Our target was a RidA family protein from a Chloroflexota bacterium.

Target sequence: MEFIDPPGLWKAPRYANIVVAGEFAFIAGQTAFDEQGNVVGVGDIDAQCERALQNLMICLRAVKATPQDIVKVTNYVTDRAYLARLVEARNRIIGELRTASTAVVSGLARDTLLVEVDAIAHLGRR

Starting binder: GEDEDEDEDEDSVTRFYRNSSDLDALKQRLAILQRQKRRLKELLKKFKKEGDKKIVKQVEKNMQRVDKRMESAEEAIKKQ

Modelled complex:
Amino acid sequence: MEFIDPPGLWKAPRYANIVVAGEFAFIAGQTAFDEQGNVVGVGDIDAQCERALQNLMICLRAVKATPQDIVKVTNYVTDRAYLARLVEARNRIIGELRTASTAVVSGLARDTLLVEVDAIAHLGRR
Amino acid sequence: GEDEDEDEDEDSVTRFYRNSSDLDALKQRLAILQRQKRRLKELLKKFKKEGDKKIVKQVEKNMQRVDKRMESAEEAIKKQ
């Protein structure tokens, strides 16, 4: 297995941002963290969606993948009303994709986070 | 300050609405802002109790920004 923490992302002490295993990249939940692990856009769902998805794009580029290689997405929002904002940001930033998708309303690891997105990308011959 | 809010005089969602659904879109925008304000109030209370002065200042600044956006949305609703 290969463990990757790309430049531009916060390097968490207890997990890797990306694990490559076989033909798949498992991308840890991306949030509105800057490189230092500070939350940007506190209280601003649109700013946090944008940063979380830009961080997801950093992960995809680090494994030479594109959004079209995503086969599964899990979306977390802290308020059901935020889901429409996340969908709009996803369509703008990574495009409309046909993936297996989960959406959940739940608390997140930091009180200042409003959104988190994880993904699985297929890196093989497909 | 206040002049900076005029630099974003109208967001793209508000600008593209021009029929009876415009009021519904403005109300939805206001509801999102109200939820953000409620969350920021909770964060302010928590971080003041914890004594984290840096994040308290960030939360207060962001609350002011949300208040200005709520005022703009409320004024736009009155014009409908």

Every structure and outcome here was computed, and none was measured.

The first mutant changed the binder's Leu43 to Met and Arg69 to Gln. Leu43, in helix 1, had rested against the target's Asp111 and Thr112, while Arg69, in helix 2, had formed a salt bridge with its Asp44. This was likely a poorer binder, so the starting design stayed. No reliable pose emerged, and either the lost charge pair or the more flexible methionine could have been responsible.

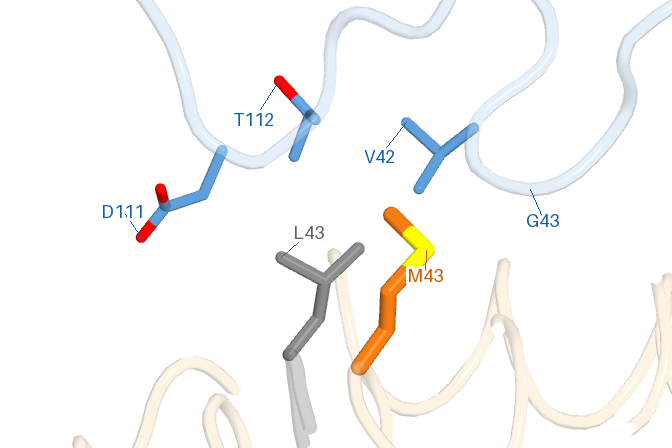
Leu43 to Met by the target's Asp111 and Thr112, with the old side chain gray, the new orange and target residues blue. The close-ups each come from a single predicted structure, whose polar contacts are dashed; the discussion ignores those that don't recur across predictions.

Next came Gln36 to Thr with Arg69 to Glu. Gln36 had touched the target's Gly43, Asp44 and Tyr82 and hydrogen-bonded to its Ile45 backbone, while Arg69 had paired with Asp44. Predicted affinity was lower, and the pose was uncertain. Threonine may have been too short, and glutamate may have repelled Asp44.

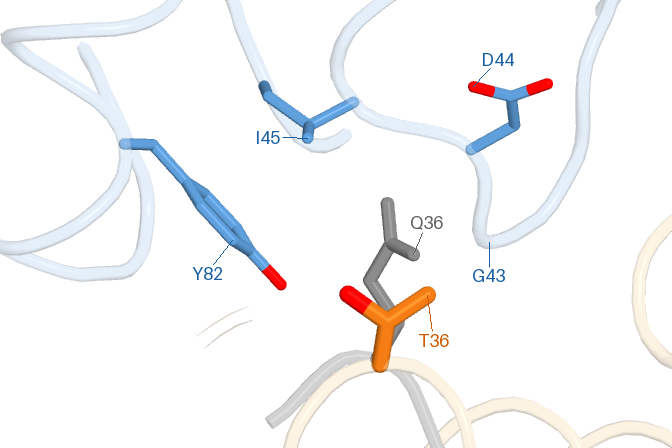
Gln36 to Thr near the target's Gly43, Asp44, Ile45 and Tyr82.

Then we had Arg39 to Gln and Phe47 to Tyr, both in helix 1. Arg39 had held the target's Asp111 by a salt bridge and a backbone hydrogen bond, and Phe47 had leaned on its Thr112. This mutant was a keeper, predicted to bind better. Gln39 retained the backbone bond, and Tyr47 hydrogen-bonded to Asp111, perhaps making up for the lost charge pair.

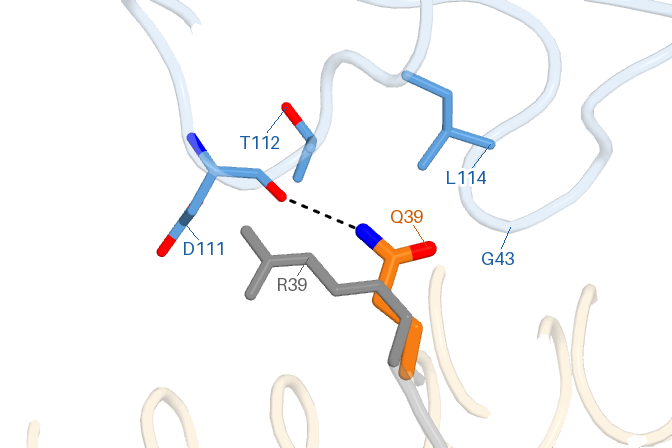
Arg39 to Gln near the target's Asp111, Thr112 and Leu114.

On that background, Arg29 to Glu altered a helix 1 residue with no steady target contact. Modelled recognition improved, and the substitution was carried forward. Glu29 made no steady contact either, but the binder's Arg65 took over the target's Asp44 from Arg69, which now lay near the target's Arg85. Any benefit was presumably indirect.

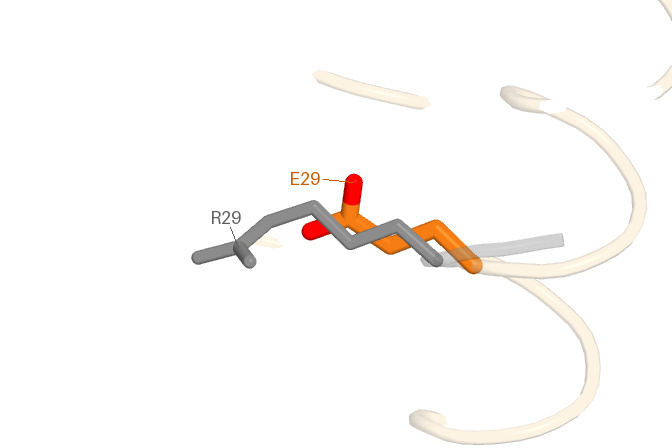
Arg29 to Glu, with no target residue close enough to draw.

Leu43 to His came with Asn62 to Ile. The leucine had lain against the target's Asp111 and Thr112, and Asn62, in helix 2, had hydrogen-bonded to its Val42 backbone. Introducing the pair sharply lowered predicted binding and left no dependable pose. Isoleucine's side chain cannot make that bond, and histidine may have suited a greasy contact poorly.

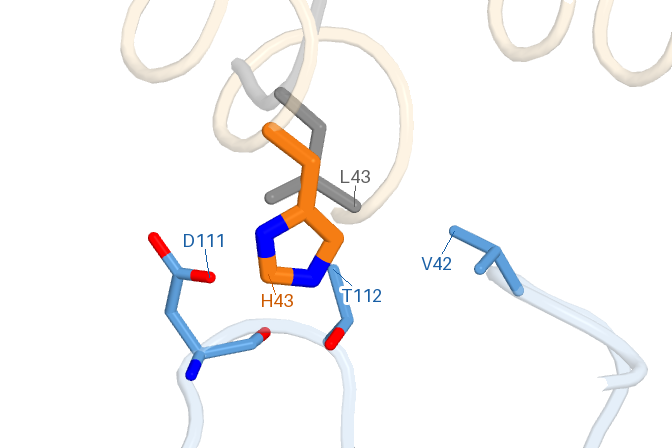
Leu43 to His, laid onto the earlier pose, by the target's Val42, Asp111 and Thr112.

The next mutant combined Arg35 to Met and Leu40 to Pro. Arg35 had touched the target's Ala81 and paired with its Asp79, while Leu40 had covered its Val42 and Gly43. This was likely a far poorer binder than the best design so far. It could not be placed with confidence. Proline may have disrupted helix 1, though methionine's part was not separated out.

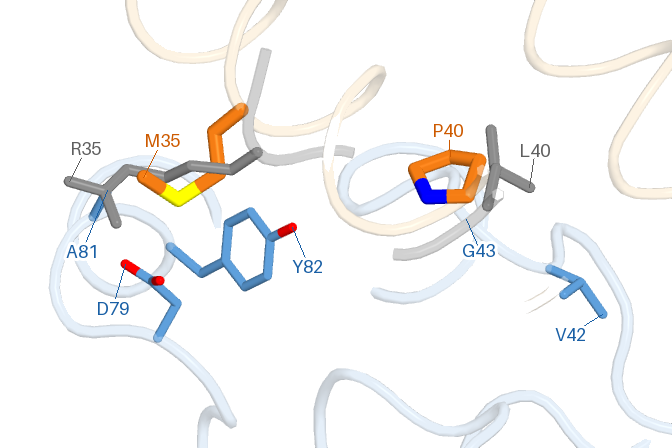
Arg35 to Met and Leu40 to Pro near the target's Val42, Gly43, Asp79 and Ala81.

Gln39 to Asn and Leu40 to Val shortened the residues that had bonded to the target's Asp111 backbone and covered its Val42 and Gly43. Afterwards, computed affinity was lower. The pose shifted, Asn39 only grazed the target's Gly43 and Leu114, and Val40 kept just Gly43. New contacts elsewhere apparently did not compensate for the lost reach.

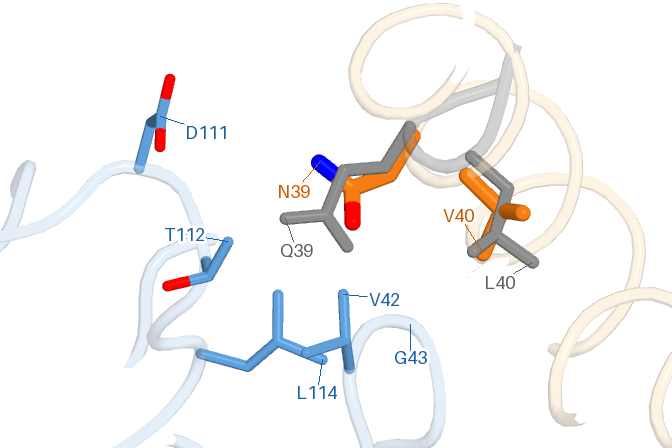
Gln39 to Asn and Leu40 to Val near the target's Val42, Gly43, Asp111 and Leu114.

We then came to Ile32 to Val and Arg35 to Ala. In the best design so far, Ile32 sat against the target's Ala81, Tyr82 and Arg85, and Arg35 still paired with its Asp79. We kept this mutant, which was predicted to bind better. Val32 held the same contacts, Ala35 met Asp79 and Tyr82, and the binder's Arg38 took over the salt bridge. The binder's Gln36 gained a backbone hydrogen bond with Tyr82, and its Gln39 reached the target's Leu114. Smaller side chains may have let the helix settle closer.

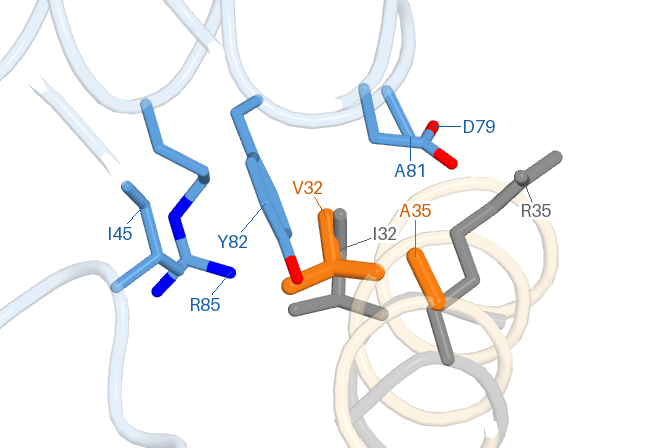
Ile32 to Val and Arg35 to Ala by the target's Asp79, Ala81, Tyr82 and Arg85.

Asn19 to Gly, Val59 to Ala, Asp67 to Leu and Lys78 to Ala arrived together. Of the old residues, only Val59, in helix 2, had even brushed the target, at Val42. Predicted recognition improved, and all four were carried forward. Ala59 still skimmed Val42, the binder's Ile55 gained contact with the target's Thr112, and Gln36 no longer touched the target's Asp44. These contacts did not reveal which substitution helped.

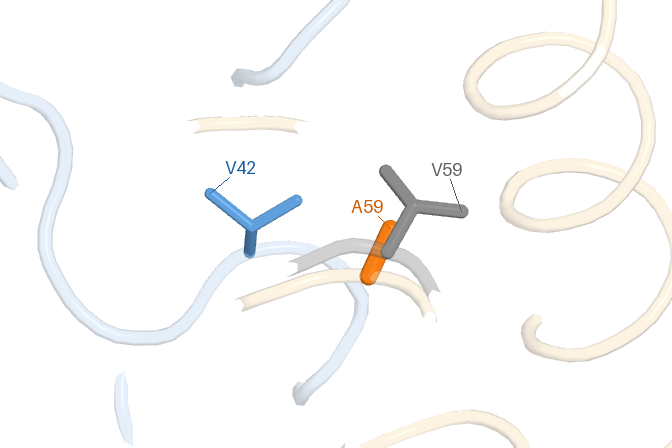
Val59 to Ala beside the target's Val42.

Glu6 to Asp changed a binder loop residue with no steady target contact. Introducing it left predicted binding about the same, and it was not adopted. Asp6 kept the charge and likewise stayed clear of the interface.

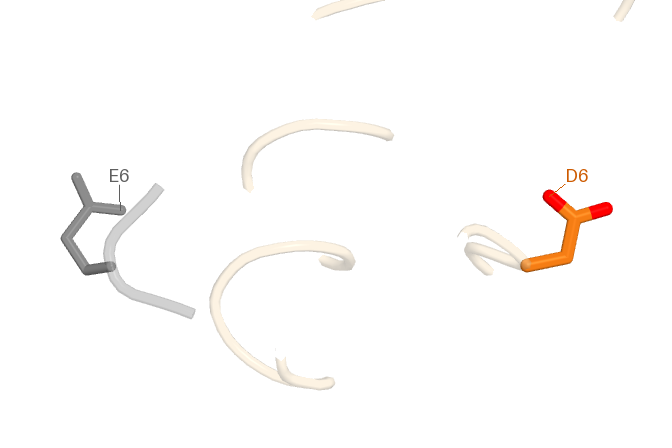
Glu6 to Asp, with the old binder laid onto the new pose and no target residue nearby.

Another mutant combined Val32 to Lys, Ala35 to Met, Gln39 to Ala and Ala59 to Leu. Val32 and Ala35 had fitted around the target's Tyr82, Gln39 had engaged its Asp111 and Leu114, and Ala59 had skimmed its Val42. The result was likely a much weaker binder, with no trustworthy pose. Crowding, a lysine near the target's Arg85, or the loss of glutamine's hydrogen bond could each have contributed.

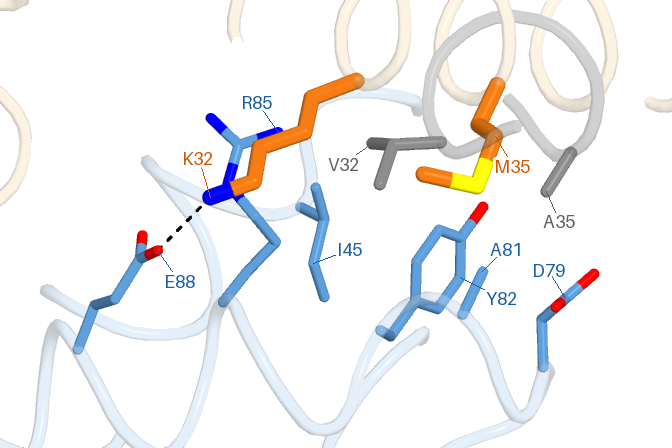
Val32 to Lys and Ala35 to Met near the target's Asp79, Ala81, Tyr82 and Arg85.

Arg65 to Lys replaced the helix 2 partner of the target's Asp44. Modelled affinity was about the same, so arginine stayed. Lys65 made no steady contact, and the binder's Leu40 lost touch with the target's Val42. That salt bridge therefore seemed dispensable here.

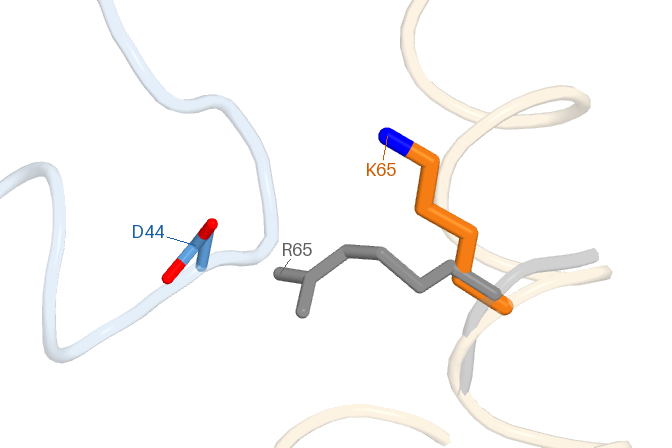
Arg65 to Lys beside the target's Asp44.

Lys46 to Glu reversed a helix 1 charge that had paired with the target's Asp111. We dropped this mutant, as it was predicted to bind far worse. The binder took a different pose, with Glu46 paired to the target's Arg61. Repulsion from Asp111 probably disfavored the original arrangement.

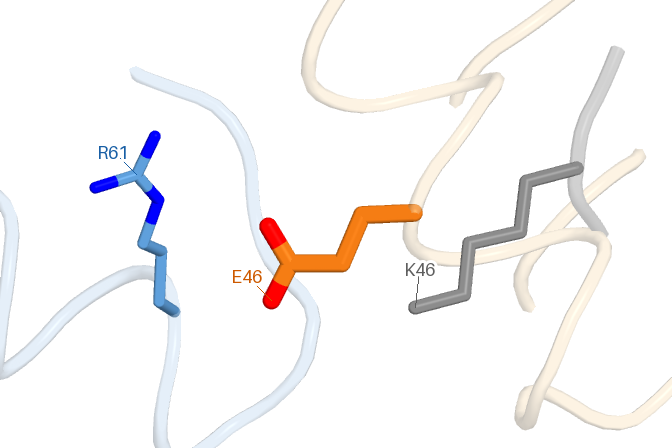
Lys46 to Glu by the target's Arg61, with the old binder laid onto the new pose.

Next were Tyr47 to Asn and Gln58 to Phe. Tyr47 had touched and hydrogen-bonded to the target's Asp111, and Gln58, in helix 2, had rested on its Val42. Computed recognition deteriorated badly. Phe58 still met Val42, but Asn47 made no steady contact, suggesting that tyrosine's reach mattered, although phenylalanine could have shared the blame.

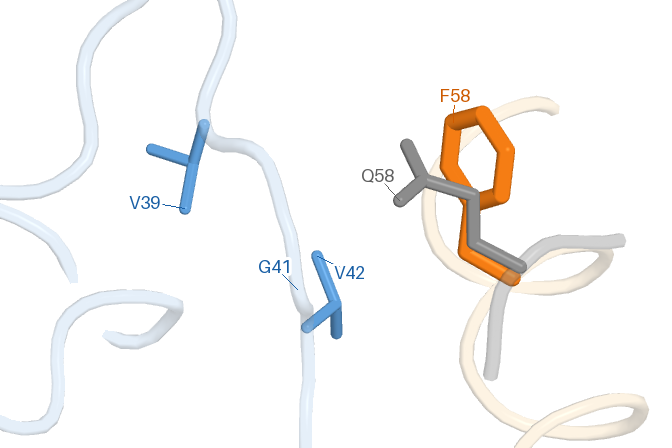
Gln58 to Phe near the target's Val39, Gly41 and Val42.

Ala25 to Val and Ala73 to Val altered one position in each helix, neither in steady contact with the target. Introducing them left predicted binding essentially intact, and the alanines stayed. The valines also lay outside the interface, which probably explained the tie.

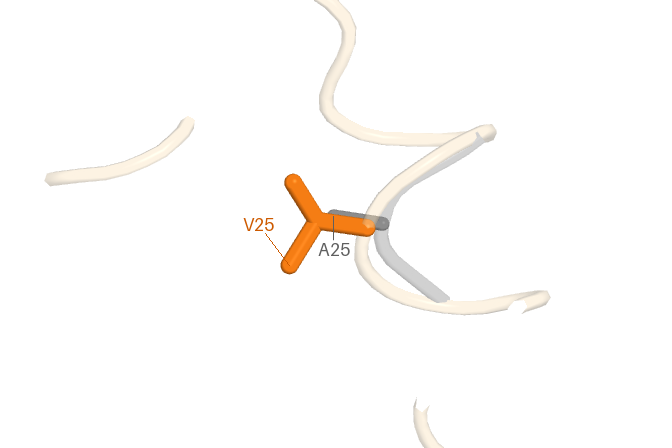
Ala25 to Val, with no target residue within drawing range.

Then came Leu43 to Asp, Tyr47 to His, Lys54 to Gln and Arg69 to Pro. Leu43 and Tyr47 had both engaged the target's Asp111, Lys54 had grazed its Asn38, and Arg69 had lain near its Arg85. This was likely far poorer at binding than the best design so far. His47 kept a hydrogen bond to Asp111, but Asp43 put a like charge beside that residue. Gln54 and Pro69 made no steady contact, and the binder's Arg65 lost its salt bridge. Repulsion and a proline-distorted helix 2 were both plausible causes.

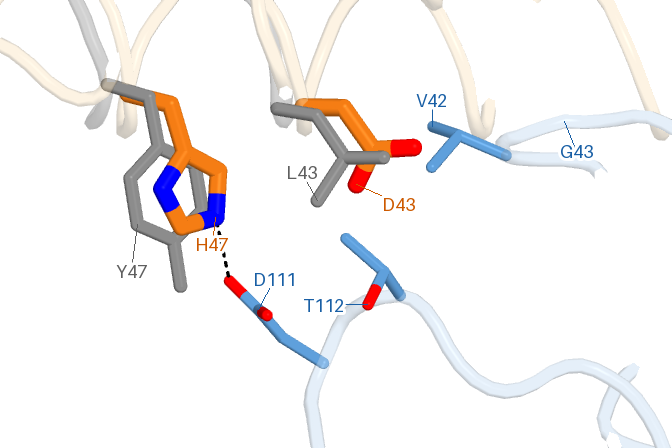
Leu43 to Asp and Tyr47 to His near the target's Val42, Asp111 and Thr112.

Leu43 to Ile changed the residue lying against the target's Asp111 and Thr112. Expected affinity was about the same, and leucine stayed. Ile43 kept both contacts, and the binder's Gln58 gained hydrogen bonds to the target's backbone at Gly41 and Val42. Either branched hydrocarbon side chain seemed to fit.

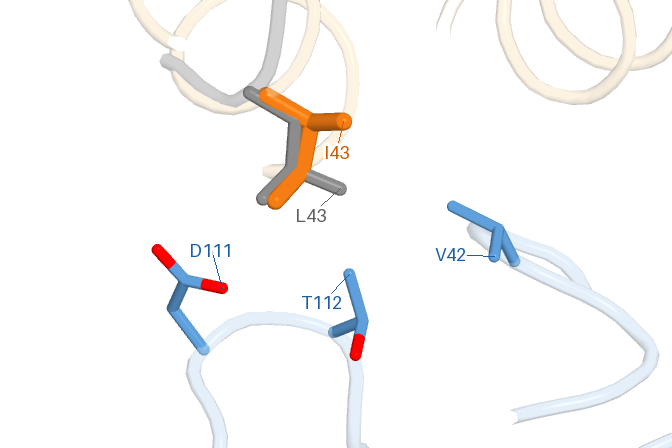
Leu43 to Ile by the target's Val42, Asp111 and Thr112.

The best design overall was the ninth mutant, carrying Asn19 to Gly, Arg29 to Glu, Ile32 to Val, Arg35 to Ala, Arg39 to Gln, Phe47 to Tyr, Val59 to Ala, Asp67 to Leu and Lys78 to Ala. It was predicted, with a confidently modelled interface, to bind far better than the starting design.

Final binder: GEDEDEDEDEDSVTRFYRGSSDLDALKQELAVLQAQKRQLKELLKKYKKEGDKKIVKQAEKNMQRVLKRMESAEEAIAKQ

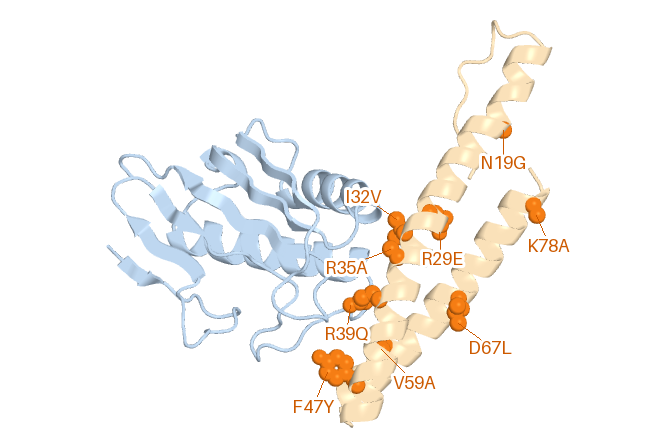
The final complex, with the target pale blue, the binder pale orange and side chains that differ from the start as orange spheres.

So what did this target want? The predictions favored a binder whose first helix carried most of the interface. Facing the target's Asp79 to Arg85 stretch, they favored compact Val32 and Ala35, with Arg38 supplying the charge. Glutamines at binder positions 36 and 39 reached the target's backbone, and Leu40 covered its Val42 and Gly43. Around the target's Asp111, the preference was for leucine or isoleucine at binder position 43, a positive charge at 46 and a long hydrogen-bonding tyrosine at 47. Helix 2 added support through Ile55, Gln58 and Asn62.

The clearest thing to avoid was a negative charge facing the target's Asp111. The predictions also disfavored mutants with helix prolines, larger residues at binder positions 32 and 35, or shorter ones at 36, 39, 40 and 47, although those substitutions were only ever tried in combination.